Substitutions in a minibinder against the bacterial UPF0235 protein Krac_12052

The target, Krac_12052, had this sequence: MQVPVRVIPRSNRNTLEWEEGAIKARLTAPPVDGAANAALIALLAETLSLPKRAITLIRGTTGRQKIVEIEGLEQVEIIQRLSASSQKKQ

The starting minibinder, 88 residues long, had this one: SISRELLINWTSLEVRFAKFLLKNVSGEDREKAKRYLAQLTDILEKAEAAGGDKALTAELERQWFDVQDAMNKNFPKEADEFFRKVYQ

Predicted starting complex, target first:
Amino acid sequence: MQVPVRVIPRSNRNTLEWEEGAIKARLTAPPVDGAANAALIALLAETLSLPKRAITLIRGTTGRQKIVEIEGLEQVEIIQRLSASSQKKQ
Amino acid sequence: SISRELLINWTSLEVRFAKFLLKNVSGEDREKAKRYLAQLTDILEKAEAAGGDKALTAELERQWFDVQDAMNKNFPKEADEFFRKVYQ
């Protein structure tokens, strides 16, 4: 399924959360080019327990707003896994 | 495809960025910023009027991403300055 993502670069740590119909991704990487995009894909794959090939950047290559394709999960499952990952940080 | 409401919110924010550019750049860069503002304003007006028309909303999404990516490519330092303050 296609999922909107808002990237906040230059953050203190990498985090993912669901907010207002999109994934909010805080990345330590700077905002530019392939490094930020590769960091986003890696963080999504790890957090969602998916292979990197299941996650494709569809739109927003150079911008802070992006669309990603996530294979193998529906939105409810994505939200549940993001929430579970967040709660481990008590 | 993103929702019409999200597209409106994203476009409204990008309009603010385009206006920031107009205040901070000059010459040919200012002319680019004027064109971006016009494109974003057109997208916003059409998105507000789209209602439940999913095909129109999807086309506007495509146009929006073309503008976002062009603005970030041409004005990376200004984007960093503007959005850093927005996302604090």

Every structure and outcome here was computed, so the comparisons reflect predicted interfaces and no measured affinities.

The site combined strands and loops. The target's strands presented hydrophobic P4, I8 and I67 along with R6, R59 and Q65, while a loop from G60 to R64 exposed backbone groups and another carried R10. The binder met P4 with its N-terminal segment and first helix, laid its third helix along the stretch from R59 to I67, and faced R6, I8, R10 and R64 with its fourth. Each mutant was made from the best design so far, called the reference, and compared with it.

The first mutant carried L6->M in the binder's first helix, where the leucine rested against the target's P4. Predicted affinity decreased sharply. The mutant could not be placed on the target with confidence, leaving no new contacts to interpret. Branched leucine may fit the proline ring better than a longer, more flexible methionine does.

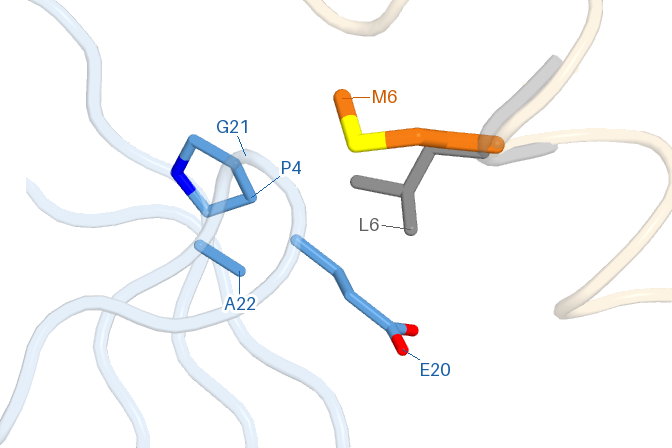
L6->M, overlaid on the reference pose near target P4 and A22, with the old side chain gray, the new one orange and target residues blue. The close-ups each come from a single predicted structure, whose polar contacts are dashed; a bond that most other predictions lack is treated as absent in the text.

Y87->D changed a fourth-helix tyrosine that lay against the target's R6 and I8. This mutant came out ahead in the prediction and became the reference. The aspartate still touched I8 and now formed a salt bridge with R6, suggesting that an opposite charge suited this arginine better than an aromatic ring did.

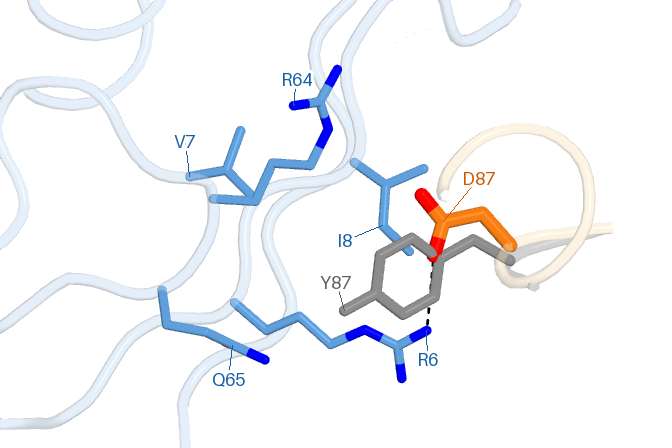
Y87->D beside target R6 and I8.

In the third helix, R62->E reversed the charge of a binder arginine that sat against the target's equally positive R59. Predicted affinity was essentially unchanged, and R62 stayed. The glutamate did form a salt bridge with R59, but an ion pair can yield little once both partners have paid for shedding water, which may have happened here.

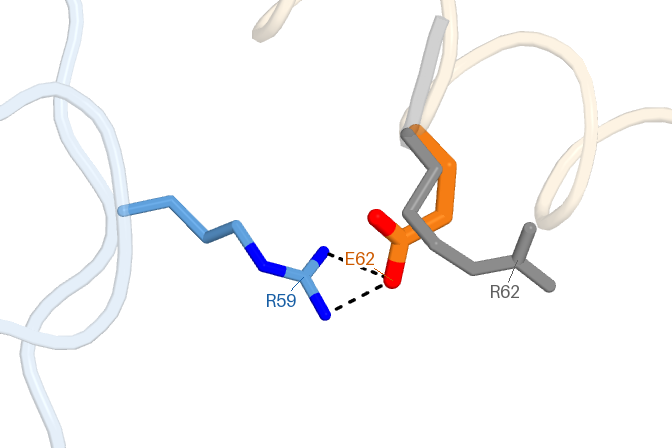
R62->E beside target R59.

Q68->K, also in the third helix, replaced a glutamine that touched the target's G63 and Q65 and hydrogen bonded to the backbone of R64 and Q65. The substitution was predicted to weaken binding greatly, and no reliable bound arrangement emerged. Lysine is longer and positively charged, so it may have been hard to accommodate against the backbone in this arginine-rich region.

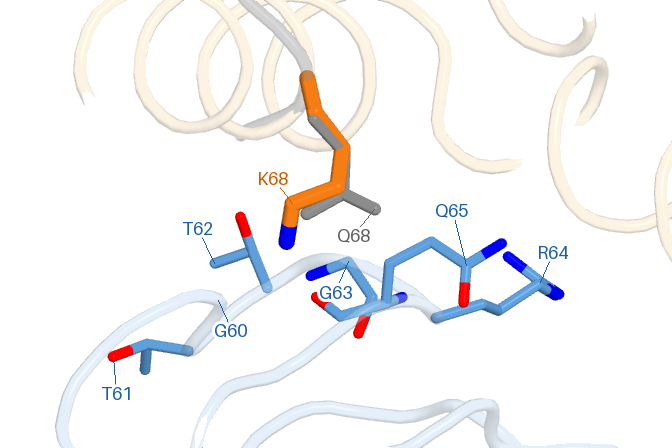
Q68->K, overlaid on the reference pose beside target G60 through Q65.

F83->Y added a hydroxyl to a fourth-helix ring that leaned on the target's R64. The prediction put the mutant level with the reference, which kept its phenylalanine. Tyrosine made the same contact, although binder Q68 lost its hydrogen bond to the R64 backbone. The hydroxyl apparently added little to what the ring provided.

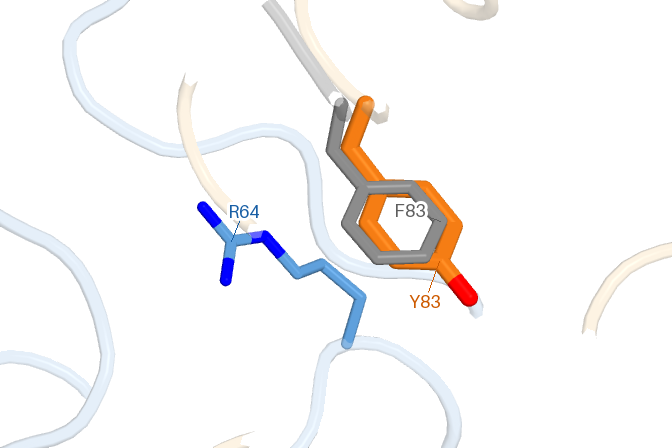
F83->Y beside target R64.

One turn earlier in that helix, D80->S replaced an aspartate that formed salt bridges with the target's R10 and R64. The mutant came out behind in the prediction. Serine only grazed target P31 and R64, and binder Q68 and N72 both lost hydrogen bonds to R64. Binder R84 was no longer close to the like charge of R10, but any relief was probably outweighed by the missing salt bridges.

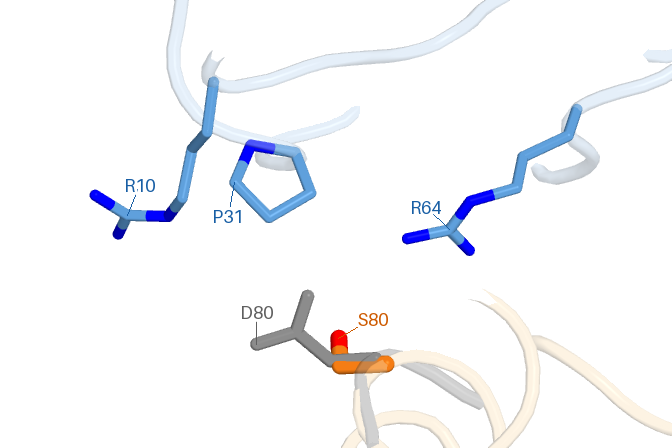
D80->S among target R10, P31 and R64.

E61->V altered a third-helix glutamate that paired with the target's R59 and touched I67. Predicted affinity held steady, and the substitution was not kept. Valine made only a glancing contact with I67, and the backbone hydrogen bond from binder S1 to target Q2 disappeared. As at position 62, a salt bridge to R59 seemed to count for little.

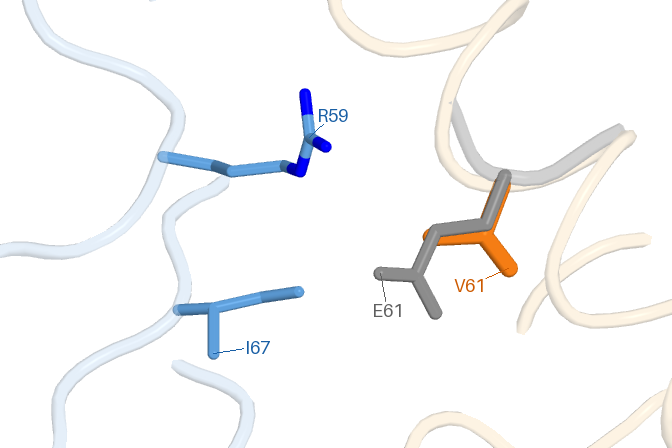
E61->V near target R59 and I67.

Back in the first helix, W10->M exchanged a tryptophan that covered the target's P4 and Q65. The two designs were about even in the prediction, so W10 remained. Methionine kept the Q65 contact and lost the one with P4, which suggests that the full indole ring was dispensable.

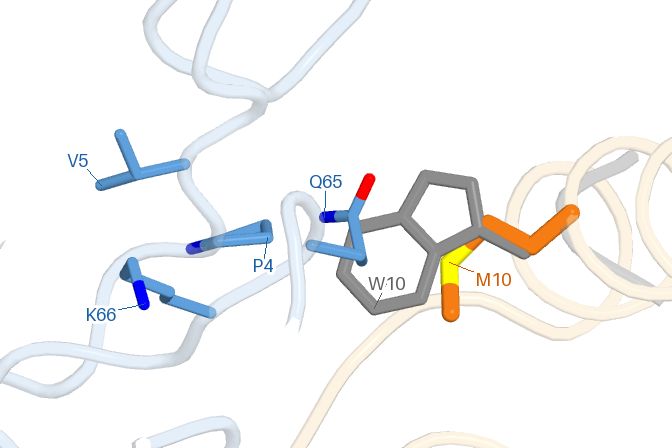
W10->M near target P4, V5 and Q65.

W64->F put a smaller ring in the third helix, where tryptophan had lain against the target's Q65. Predicted affinity increased, and this mutant, now carrying W64->F/Y87->D, became the reference. Phenylalanine still touched Q65, while binder W10 gained a contact with target V5 and binder K73 gained one with T62. Hydrogen bonds from binder Q68 and N72 to R64 were lost, as was one from D69 to T62. The smaller ring may have let the helices settle more comfortably, though this mixed set of changes does not clearly explain the gain.

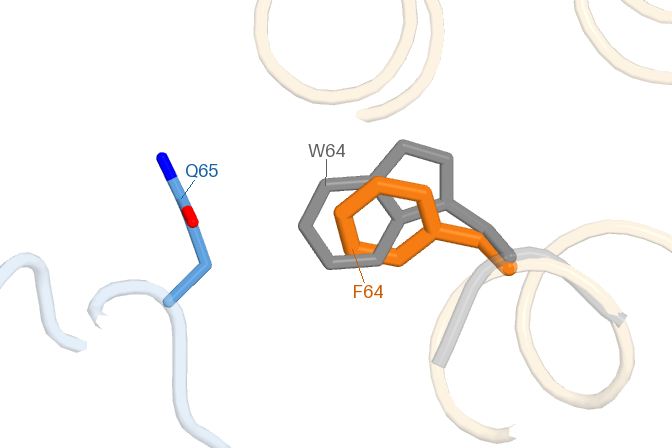
W64->F beside target Q65.

D80->Y revisited the fourth-helix aspartate, which in this reference paired only with the target's R10. Binding was predicted to weaken. Tyrosine lay against R10 without forming a salt bridge, and a few third-helix contacts shifted. Since a small neutral residue and a large one had both fallen short, negative charge was probably what mattered at position 80.

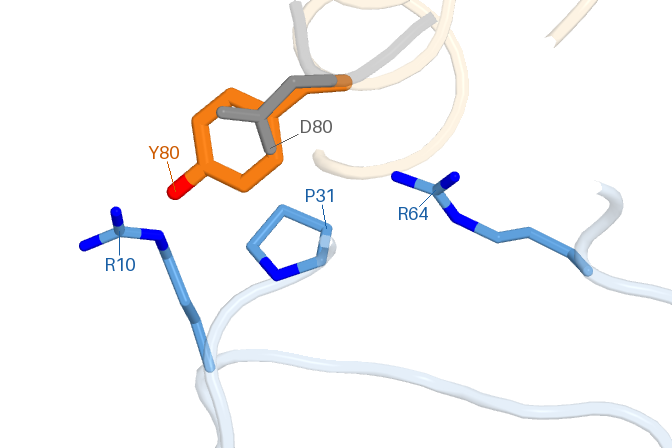
D80->Y among target R10, P31 and R64.

E31->A shortened a second-helix glutamate that had no consistent contact with the target. The prediction showed no real difference, and E31 was retained. Alanine likewise stayed out of the interface, the likely reason that little changed.

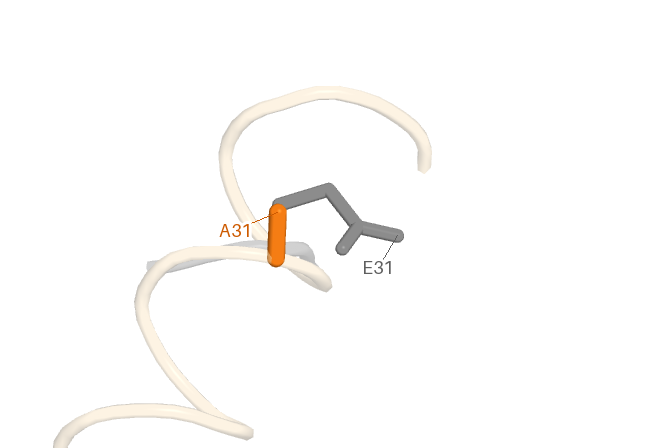
E31->A, with no target residue near enough to be drawn.

F83->E placed an acid where the binder's phenylalanine met the target's R64. Predicted affinity decreased. The glutamate touched R64 but formed no salt bridge, and binder D69 lost its hydrogen bonds to the backbone of target T61 and G63. Given that tyrosine had been tolerated, this position seemed to prefer a flat ring against the arginine.

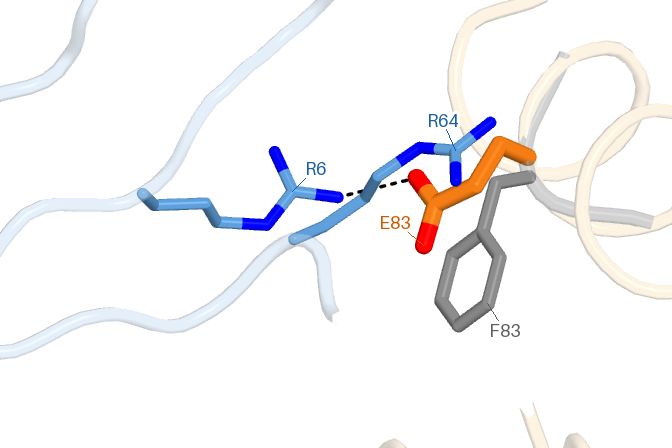
F83->E near target R6 and R64.

E14->Y enlarged a first-helix residue that only brushed the target's Q65. This mutant fell behind the reference in the prediction. Tyrosine made marginal contacts with R64 and Q65, while binder D69 regained a hydrogen bond to target T62 but lost its contact with G60 and its bonds to the T61 and G63 backbone. The added bulk may have nudged the third helix out of its fit with the loop.

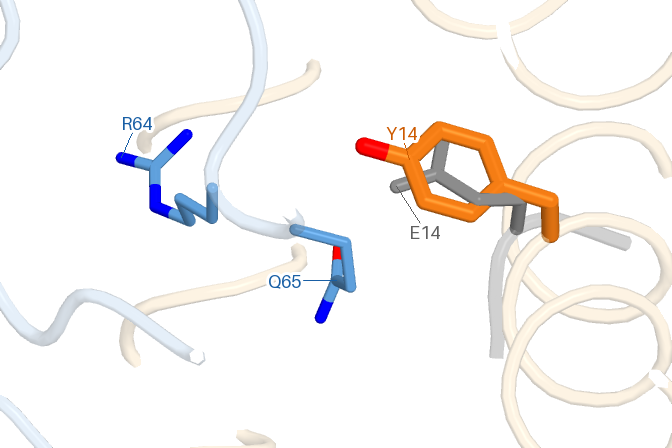
E14->Y near target R64 and Q65.

R62->K swapped one positive residue for another where the binder's third helix touched the target's R59. Predicted binding was about the same, and the arginine stayed. Lysine also lay against R59, despite their like charges. With glutamate and lysine both making little difference, position 62 appeared indifferent to charge.

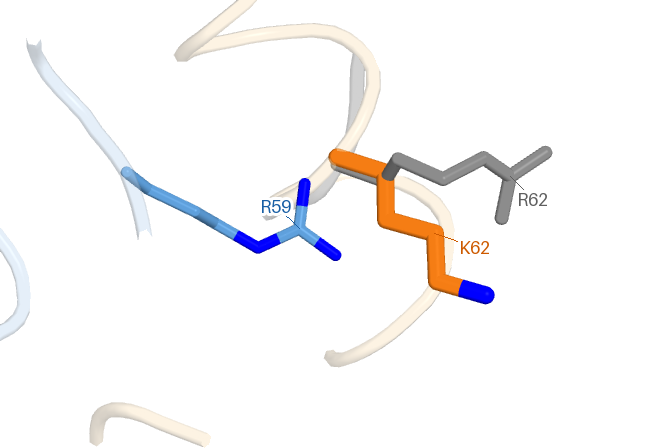
R62->K beside target R59.

Q68->N trimmed the binder glutamine that touched the target's G63 and Q65 and hydrogen bonded to the Q65 backbone. The mutant roughly tied with the reference in the prediction and was not carried forward. Asparagine only skimmed T62, G63 and Q65, and binder D69 lost its bond to G63, while binder W10 and N72 gained contacts with I67 and T62, respectively. The glutamine's hydrogen bond thus seemed expendable, pointing to charge or length as the earlier trouble with lysine.

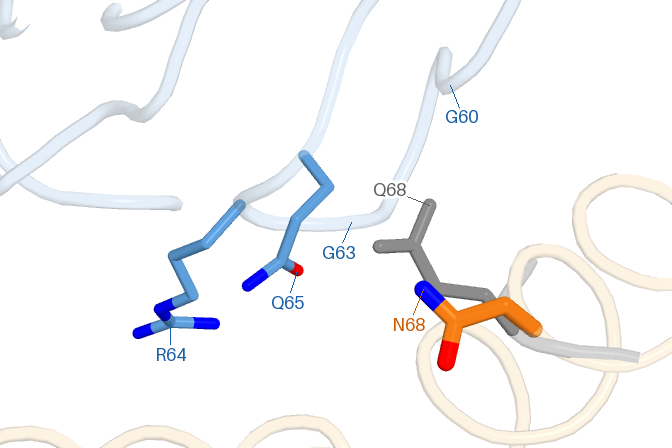
Q68->N near target G63, R64 and Q65.

D87->Y restored the starting tyrosine in place of the aspartate that paired with the target's R6 and touched I8. The reversal was predicted to weaken binding. Tyrosine rested on both residues and added a hydrogen bond to target Q65, but this apparently did not make up for the salt bridge. The predicted preference for aspartate therefore held with either ring at position 64.

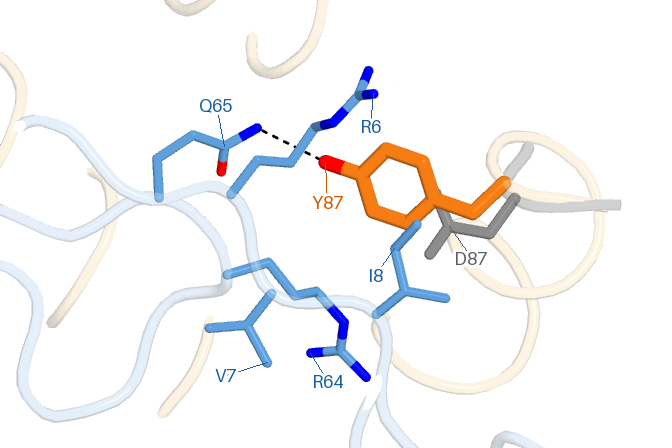
D87->Y near target R6, I8 and Q65.

The best design overall carried W64->F/Y87->D. It came out far ahead of the starting binder in the prediction, with a confidently modelled interface.

Its sequence was: SISRELLINWTSLEVRFAKFLLKNVSGEDREKAKRYLAQLTDILEKAEAAGGDKALTAELERQFFDVQDAMNKNFPKEADEFFRKVDQ

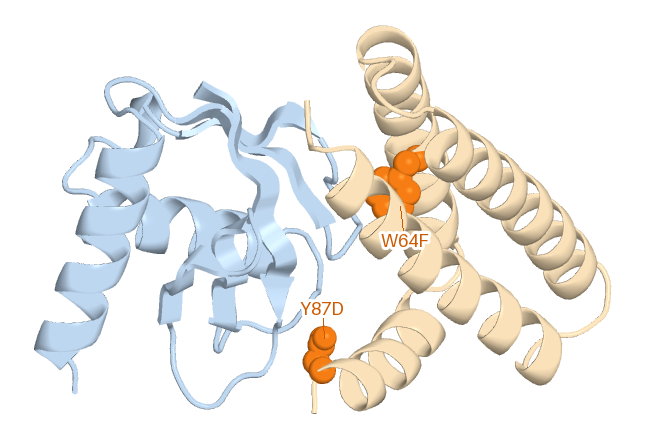
The final complex, with the target pale blue, the binder pale orange, and binder F64 and D87 as orange spheres.

Taken together, the predictions favored a binder whose fourth helix offered acids at 80 and 87 to the target's R10 and R6, and an aromatic ring at 83 to R64. They preferred leucine to methionine at 6, against P4, and phenylalanine to tryptophan at 64, against Q65. Binder F65, spread across the target's R59, G60 and Q65 through I67, and binder D69, hydrogen bonded to the loop backbone, were central to the modelled interface, although neither was substituted. Position 68 accepted either neutral amide, and positions 10, 31, 61 and 62 tolerated what was tried, with no evident reward for a salt bridge to R59. What the predictions disfavored was lysine at 68, a bulky tyrosine at 14, an acid in place of the ring at 83, and the loss of negative charge at 80 or 87.